Side-chain swaps in an antibody Fv against a RelE/ParE family toxin

The target is a RelE/ParE family toxin from a type II toxin-antitoxin system of Jiella. The site is a mostly helical surface that mixes charged, polar and aromatic side chains.

Target sequence: MDVVFLPRALADLGWFRRYYEQIFPDGALKARLQFEKTHQTLRDHPFAGRQAEENTREIVLGRTPFMFVYVVRNDRVEIIRVWDQRAGRSEDWP

The binder is an antibody Fv, with its heavy and light chains each numbered sequentially.

Starting design: VH: EVQLVQSGAEVKKPGASVKVSCKASGFDDGIALFHWVRQRPGQGLEWIGWIDLEYRGKMFDPKFQGKARITVDASISTAYLELSRLRSDDTAVYYCSRLALLYWGQGTLVTVSS VL: AVVMTQTPLSLPVTLGQPASISCKSSQSLLDGDGNNFLNWFQQRPGQSPKRLIYLASKRDSGVPDRFSGSGSGTDFTLKISRVEAEDLGVYYCWQDFSGLLTFGQGTKLEIK

Predicted structure:
């Protein structure tokens, strides 16, 4: 099943890449590999994440504090947010 | 060795478009973002936006939304900035930057005059 | 958008003396982990910007120890303990907390 990032999730992803590039530049490759692994997991197993609010699902990115928030459609998985478990949800975040 | 090499200076007329390139080399494979920043003559820095090399996600400062396009060719580690409907106040040095603005290209002067 | 306000905009200095530049943000730049997403650039005439300080207080590799950053939340300071001729130029603060990067107006460091 195809996995796509919606525009808001692409912005979130870029923010977290800036976070790793600034905070943990040596760990940026490991973080990228966790994003790729989780993306592949959703291609193979769309329902792998736990069910959350409003028919969304959430899946943790390996050993990071980050997760994908996503919806399973008939023909694809749509990642709608990339979220930091520790910070909670922020209305100010794009 | 880390390098960002930009394309050469451009002279354009109002209403034209320009495309500036930035080739990256020597960066760790985990580094994904390219930033574009401009500096108009005698003025400060203005962030234009970023692009994710891998997933092609983008973010723009609102004043560049619809004015700037940012694209990437991952196979050659190159980002592009395209500006449309150029005006004289778009005359500036345009910089690419990576790794949380630690590394900077040499800048590309774009001059817009009639 | 997060507004970054630098003071002063022009700072005349005597070589060998200290210099101090203030940067204030319209919103807190402090995250839940205690990181302040405030950075400082130096730009010498005719050159690309050079990052000096990241995360409010951390010096980048190769930056002399006479440069120091401090502050938290909304109020930040860049200090030069003893100004040298190579330090002349324009200094910018900038933030990358809000997802949109914004810069201060710049502070020109120049000889009295």
């Amino acid at each position: 099943m195809d996995v796509v990032f919606l525009p808001r999730a692409l912005a979130d992803l870029g923010w977290f890449r800036r976070y790793y590039e600034q905070i943990f530049p040596d760990g940026a490759l490991k973080a990228r590999l966790q994003f790729e692994k989780t993306h592949q997991t959703l291609r193979d197993h769309p329902f792998a994440g736990r069910q959350a609010e409003e028919n969304t699902r959430e899946i943790v990115l390996g050993r990071t504090p980050f997760m994908f928030v996503y919806v399973v459609r008939n023909d694809r998985v749509e990642i709608i947010r990339v979220w930091d478990q520790r910070a909670g949800r922020s209305e100010d975040w794009p | 060795e880390v390098q960002l090499v930009q394309s050469g200076a451009e002279v354009k007329k109002p209403g034209a478009s320009v495309k500036v390139s930035c080739k990256a080399s020597g960066f760790d494979d985990g580094i994904a973002l390219f930033h574009w920043v401009r500096q108009r003559p005698g003025q400060g820095l203005e962030w234009i936006g970023w692009i994710d090399l891998e997933y092609r996600g983008k973010m723009f400062d609102p004043k560049f939304q619809g004015k700037a396009r940012i694209t990437v060719d991952a196979s050659i580690s190159t980002a592009y900035l395209e500006l449309s409907r150029l005006r004289s106040d778009d005359t500036a040095v345009y910089y690419c930057s990576r790794l949380a603005l630690l590394y900077w290209g040499q800048g590309t002067l774009v001059t817009v005059s009639s | 958008a997060v507004v970054m306000t630098q003071t002063p905009l022009s700072l005349p200095v005597t070589l060998g003396q200290p210099a101090s530049i203030s940067c204030k943000s319209s919103q807190s730049l402090l995250d839940g982990d205690g990181n302040n997403f405030l950075n400082w650039f130096q730009q010498r005439p005719g050159q690309s910007p050079k990052r000096l300080i990241y995360l409010a207080s951390k010096r980048d590799s190769g930056v002399p120890d006479r440069f120091s950053g401090s502050g938290s939340g909304t109020d930040f300071t860049l200090k030069i303990s003893r100004v040298e001729a190579e330090d002349l130029g324009v200094y910018y603060c900038w933030q990358d907390f809000s997802g949109l990067l914004t810069f201060g107006q710049g502070t020109k460091l120049e000889i009295k």

All structures and binding effects described here are computed, and none is measured. Binder residues are labelled heavy or light; the rest belong to the target.

Step 1. Glutamate in place of heavy Ala100, in CDR-H3, is expected to weaken binding. The alanine rests against target Gln22, whereas the variant cannot be placed reliably on the target. A longer, charged side chain may fit poorly here, and the alanine stays.

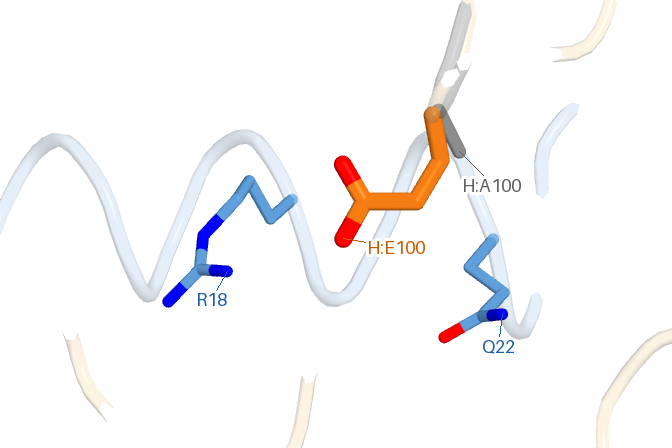
Glutamate (orange) in place of heavy Ala100 (gray), with target Arg18 and Gln22 in blue. Throughout, dashed lines are the polar contacts of just the one model drawn; the description keeps to bonds found in a majority of the models.

Step 2. A variant with alanine in place of heavy Asp52 (CDR-H2) and isoleucine in place of light Leu101 (CDR-L3) is probably a far weaker binder than the starting design. The aspartate forms a salt bridge with target Arg17, and the leucine lies against Arg18. The variant has no dependable modelled position, and the effects of its swaps cannot be separated. Both are dropped.

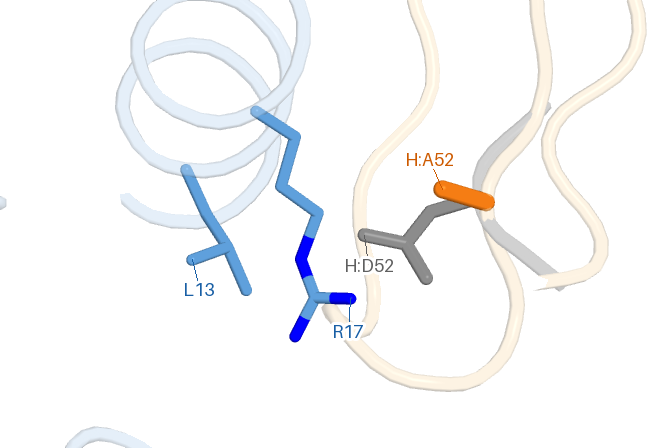
Alanine in place of heavy Asp52, overlaid on the earlier design's pose, with target Leu13 and Arg17.

Step 3. Glutamine in place of heavy Asp52, introduced alone, shifts predicted binding sharply for the worse. The new contacts are again uncertain. Glutamine is polar but uncharged, so the result suggests that the charge pairing with target Arg17 matters, which also fits step 2. The aspartate stays.

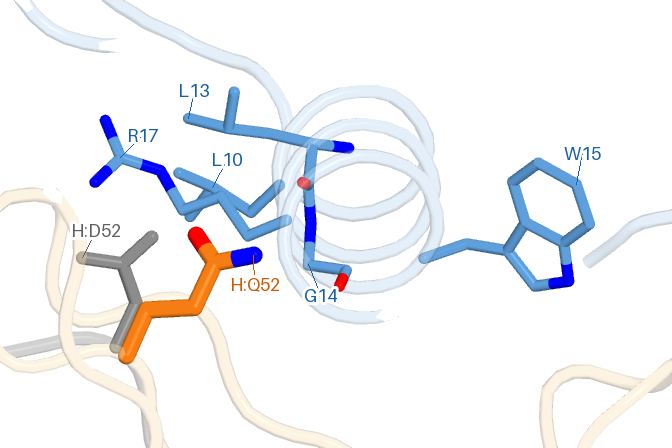
Glutamine in place of heavy Asp52, overlaid on the earlier design's pose, with target Leu13, Gly14 and Arg17.

Step 4. Here histidine in place of light Tyr54, a framework residue, is examined. Predicted binding is enhanced by it. Either ring only grazes target Gln22, so the local contacts do not explain the gain. Elsewhere, light Phe37 now meets Gln22 and light Phe97 meets Arg89, while heavy Tyr55 leaves Arg17. The histidine is carried forward.

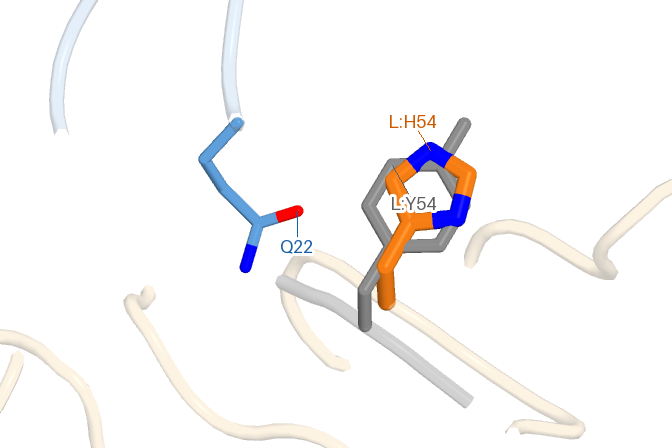
Histidine in place of light Tyr54, with target Gln22.

Step 5. Relative to the best design so far, tryptophan in place of light Phe37, in CDR-L1, is predicted to favor complex formation. Phenylalanine lies against target Trp15, Tyr19, Gln22 and Ile23. Tryptophan keeps these neighbors and adds Arg18, while heavy Asp52 gains contact with Leu13. The larger ring probably covers this helical face more fully, and it is kept.

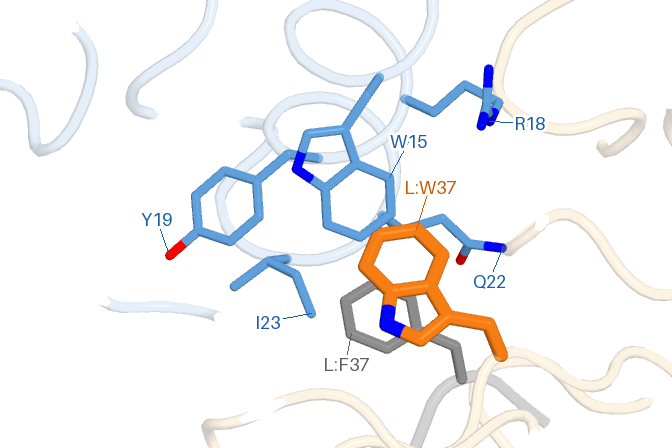
Tryptophan in place of light Phe37, with target Trp15, Arg18, Tyr19, Gln22 and Ile23.

Step 6. Phenylalanine in place of heavy Gly30 (CDR-H1), together with tyrosine in place of light Gln27 (CDR-L1), is expected to weaken binding. The glycine only brushes the target, and the glutamine has no lasting contact. The phenylalanine settles against target Ala28 and Arg32, and the tyrosine against Pro94. However, heavy Ile31, Asp52 and Glu54 lose their packing against target Glu21, Leu13 and Arg32, respectively. Neither swap can be blamed alone, and neither is kept.

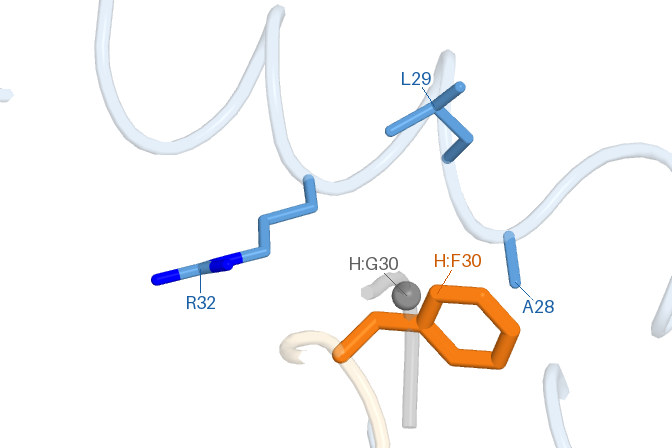
Phenylalanine in place of heavy Gly30, with target Ala28, Leu29 and Arg32.

Step 7. Tyrosine in place of light Asp31, in CDR-L1, gives a large unfavorable shift in computed binding. The aspartate has no stable target partner, whereas the tyrosine hydrogen-bonds to target Trp15 and Asp84 and touches Ala87. Heavy Leu99 and light Arg51 also gain contacts, but heavy Asp52, Glu54 and Tyr55 lose packing against target Leu13, Arg32 and His39. The added bulk may engage the light chain at the expense of CDR-H2. The swap is dropped.

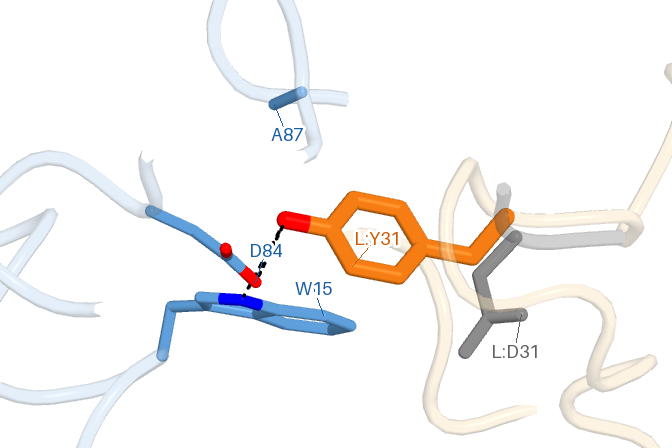
Tyrosine in place of light Asp31, with target Trp15, Asp84 and Ala87.

Step 8. Here tryptophan in place of heavy Leu99, in CDR-H3, is examined. Predicted binding is essentially unaffected. Leucine sits against target Glu21; tryptophan does too, while hydrogen-bonding to that residue's backbone and reaching Pro25. The position appears to have room for a larger side chain without rewarding it, and leucine remains.

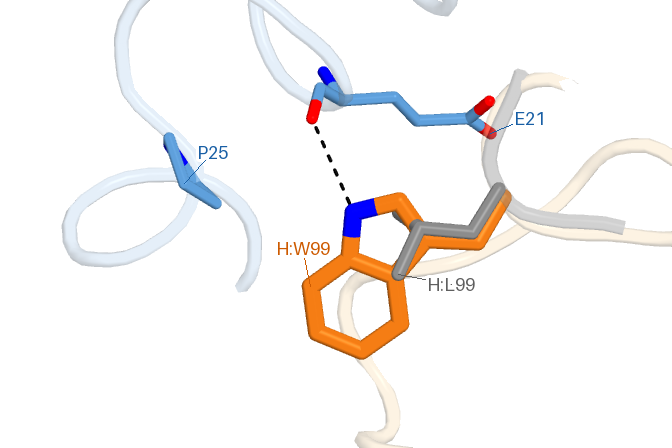
Tryptophan in place of heavy Leu99, with target Glu21 and Pro25.

Step 9. Relative to the best design so far, aspartate in place of light Asn39, in CDR-L1, is predicted to strongly disfavor complex formation. Asparagine hydrogen-bonds to target Gln22, which aspartate hardly contacts, and the backbone hydrogen bond between light Phe97 and Arg18 also disappears. Aspartate is similar in size, so the likely cost is trading an amide hydrogen-bond donor for an unpaired charge. The asparagine stays.

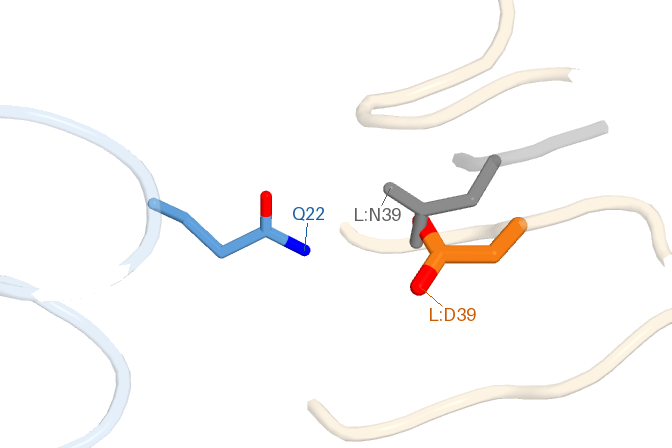
Aspartate in place of light Asn39, with target Gln22.

Step 10. Tyrosine in place of light Trp37 is expected to weaken binding greatly. Tyrosine keeps target Trp15 and Ile23 and reaches Arg89, but gives up Arg18, Tyr19 and Gln22. Light Phe97 and heavy Asp52 and Glu54 also lose packing. As with phenylalanine, a single ring seems to cover this patch less well, and the hydroxyl may further disturb the fit. Tryptophan is retained.

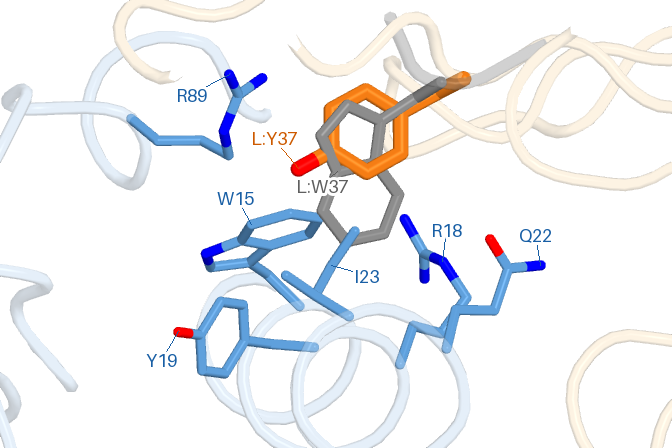
Tyrosine in place of light Trp37, with target Trp15, Arg18, Tyr19, Gln22, Ile23 and Arg89.

Step 11. Versus the best design so far, the variant with arginine in place of heavy Met59, in CDR-H2, is predicted to be much the weaker binder. Both side chains touch target Ala11, so that contact does not explain the loss. Light Asp33 gains a salt bridge with Arg89, but light Asn39 loses its hydrogen bond to Gln22, and heavy Asp52 and Tyr55 part from target Leu13 and His39. The long, charged side chain may displace the wider interface. Methionine stays.

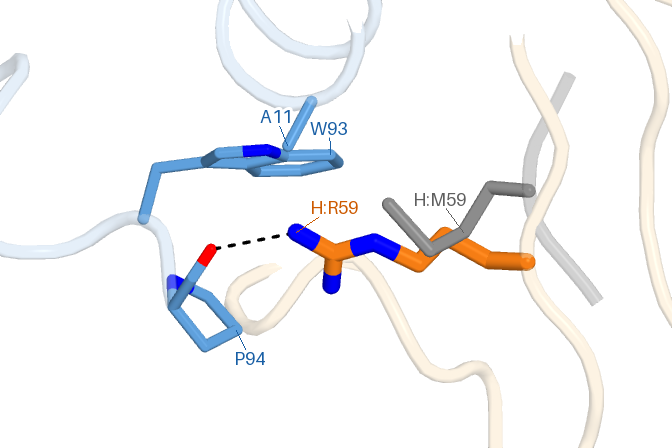
Arginine in place of heavy Met59, with target Ala11, Trp93 and Pro94.

Step 12. Lysine in place of light Gly99, in CDR-L3, leaves modelled binding about where it was. Glycine only skims target Arg18, whereas lysine lies against Trp93, and light Asp96 gains contact with Gln22. A long side chain seems to be tolerated here, but the swap is not carried forward.

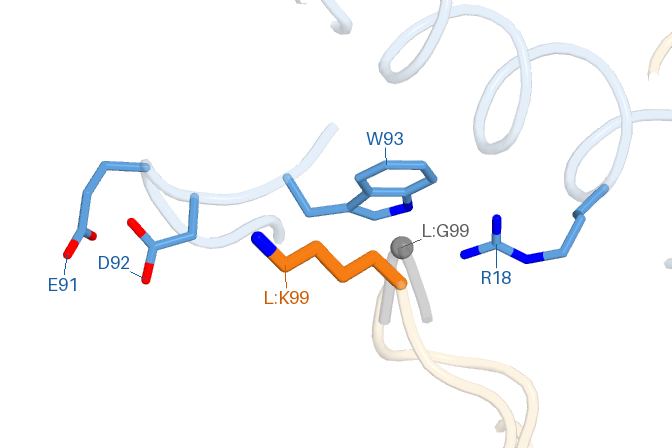
Lysine in place of light Gly99, with target Arg18, Glu91, Asp92 and Trp93.

Step 13. Here serine in place of heavy Ala100 and aspartate in place of light Gly99 are examined together. Predicted binding is enhanced by the pair. Serine keeps alanine's contact with target Gln22 and adds side-chain and backbone hydrogen bonds to Glu21. Aspartate forms salt bridges with Arg8 and Arg89, which glycine cannot. Light His54 gains a hydrogen bond to Gln22, and light Phe97 moves its backbone hydrogen bond from Arg18 to Arg89, while some packing against Glu21 and Arg18 is lost. Either swap could supply the gain, and both are kept.

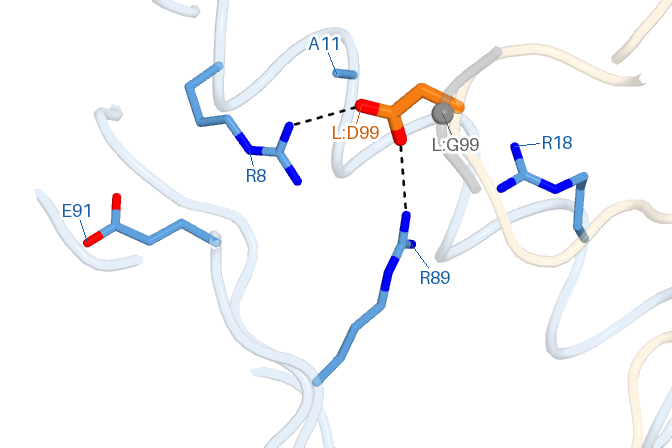
Aspartate in place of light Gly99, with target Arg8, Arg18 and Arg89.

Step 14. Relative to the best design so far, glycine in place of heavy Ser100 seems to leave modelled complex formation about the same. The serine's hydrogen bonds to target Glu21 vanish, as does that from light His54 to Gln22, while heavy Ile31, heavy Met59 and light Asp33 gain packing. The serine's bonds thus appear dispensable, which hints that light Asp99 matters more in step 13 without establishing it. Serine remains.

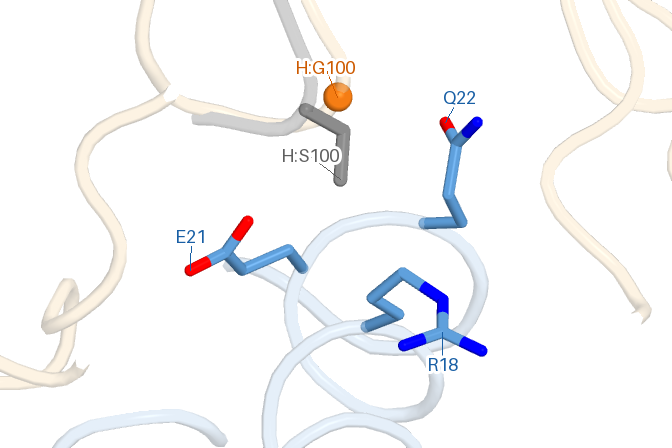
Glycine in place of heavy Ser100, with target Arg18, Glu21 and Gln22.

Step 15. Glutamate in place of light Gly32, in CDR-L1, is expected to leave binding roughly as is. Glycine's backbone hydrogen-bonds to that of target Ala87, whereas glutamate simply rests against this residue. Light Phe97 and light Asp99 also lose their polar links to Arg89, suggesting that contacts with this target loop can rearrange at little cost. Glycine is retained.

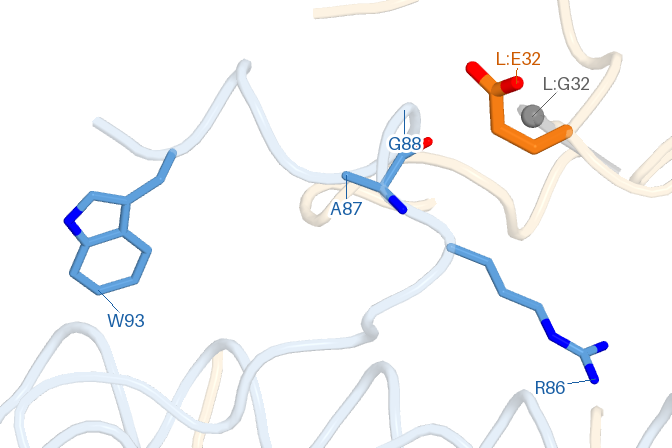
Glutamate in place of light Gly32, with target Arg86, Ala87, Gly88 and Trp93.

The best design overall is that of step 13, carrying heavy Ser100 and light Trp37, His54 and Asp99. It is predicted to bind far better than the starting design, and its interface is modelled with confidence.

Final design: VH: EVQLVQSGAEVKKPGASVKVSCKASGFDDGIALFHWVRQRPGQGLEWIGWIDLEYRGKMFDPKFQGKARITVDASISTAYLELSRLRSDDTAVYYCSRLSLLYWGQGTLVTVSS VL: AVVMTQTPLSLPVTLGQPASISCKSSQSLLDGDGNNWLNWFQQRPGQSPKRLIHLASKRDSGVPDRFSGSGSGTDFTLKISRVEAEDLGVYYCWQDFSDLLTFGQGTKLEIK

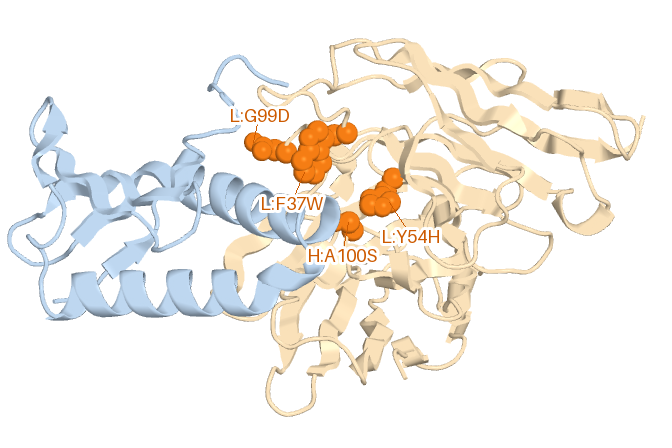
The whole final complex, with the target pale blue, the binder pale orange and side chains that differ from the start as orange spheres.

The predictions favor a binder that covers the target helix from Trp15 to Ile23 with a broad aromatic ring at light position 37, where tryptophan outperforms phenylalanine and tyrosine. They also favor aspartate at heavy 52 to pair with target Arg17, a neutral amide at light 39 to hydrogen-bond with Gln22, and histidine over tyrosine at light 54. Heavy 100 suits a small residue, and with serine or glycine there, aspartate at light 99 sits well beside target Arg8.

The predictions argue against removing the charge at heavy 52, and against glutamate at heavy 100, aspartate at light 39 or arginine at heavy 59. Extra aromatic bulk brings no computed gain at heavy 99, and a loss at light 31 or at heavy 30 and light 27 together. Several disfavored variants add contacts while loosening CDR-H2 from target Leu13 and from Arg32 or His39, so preserving that packing appears more useful than enlarging the interface.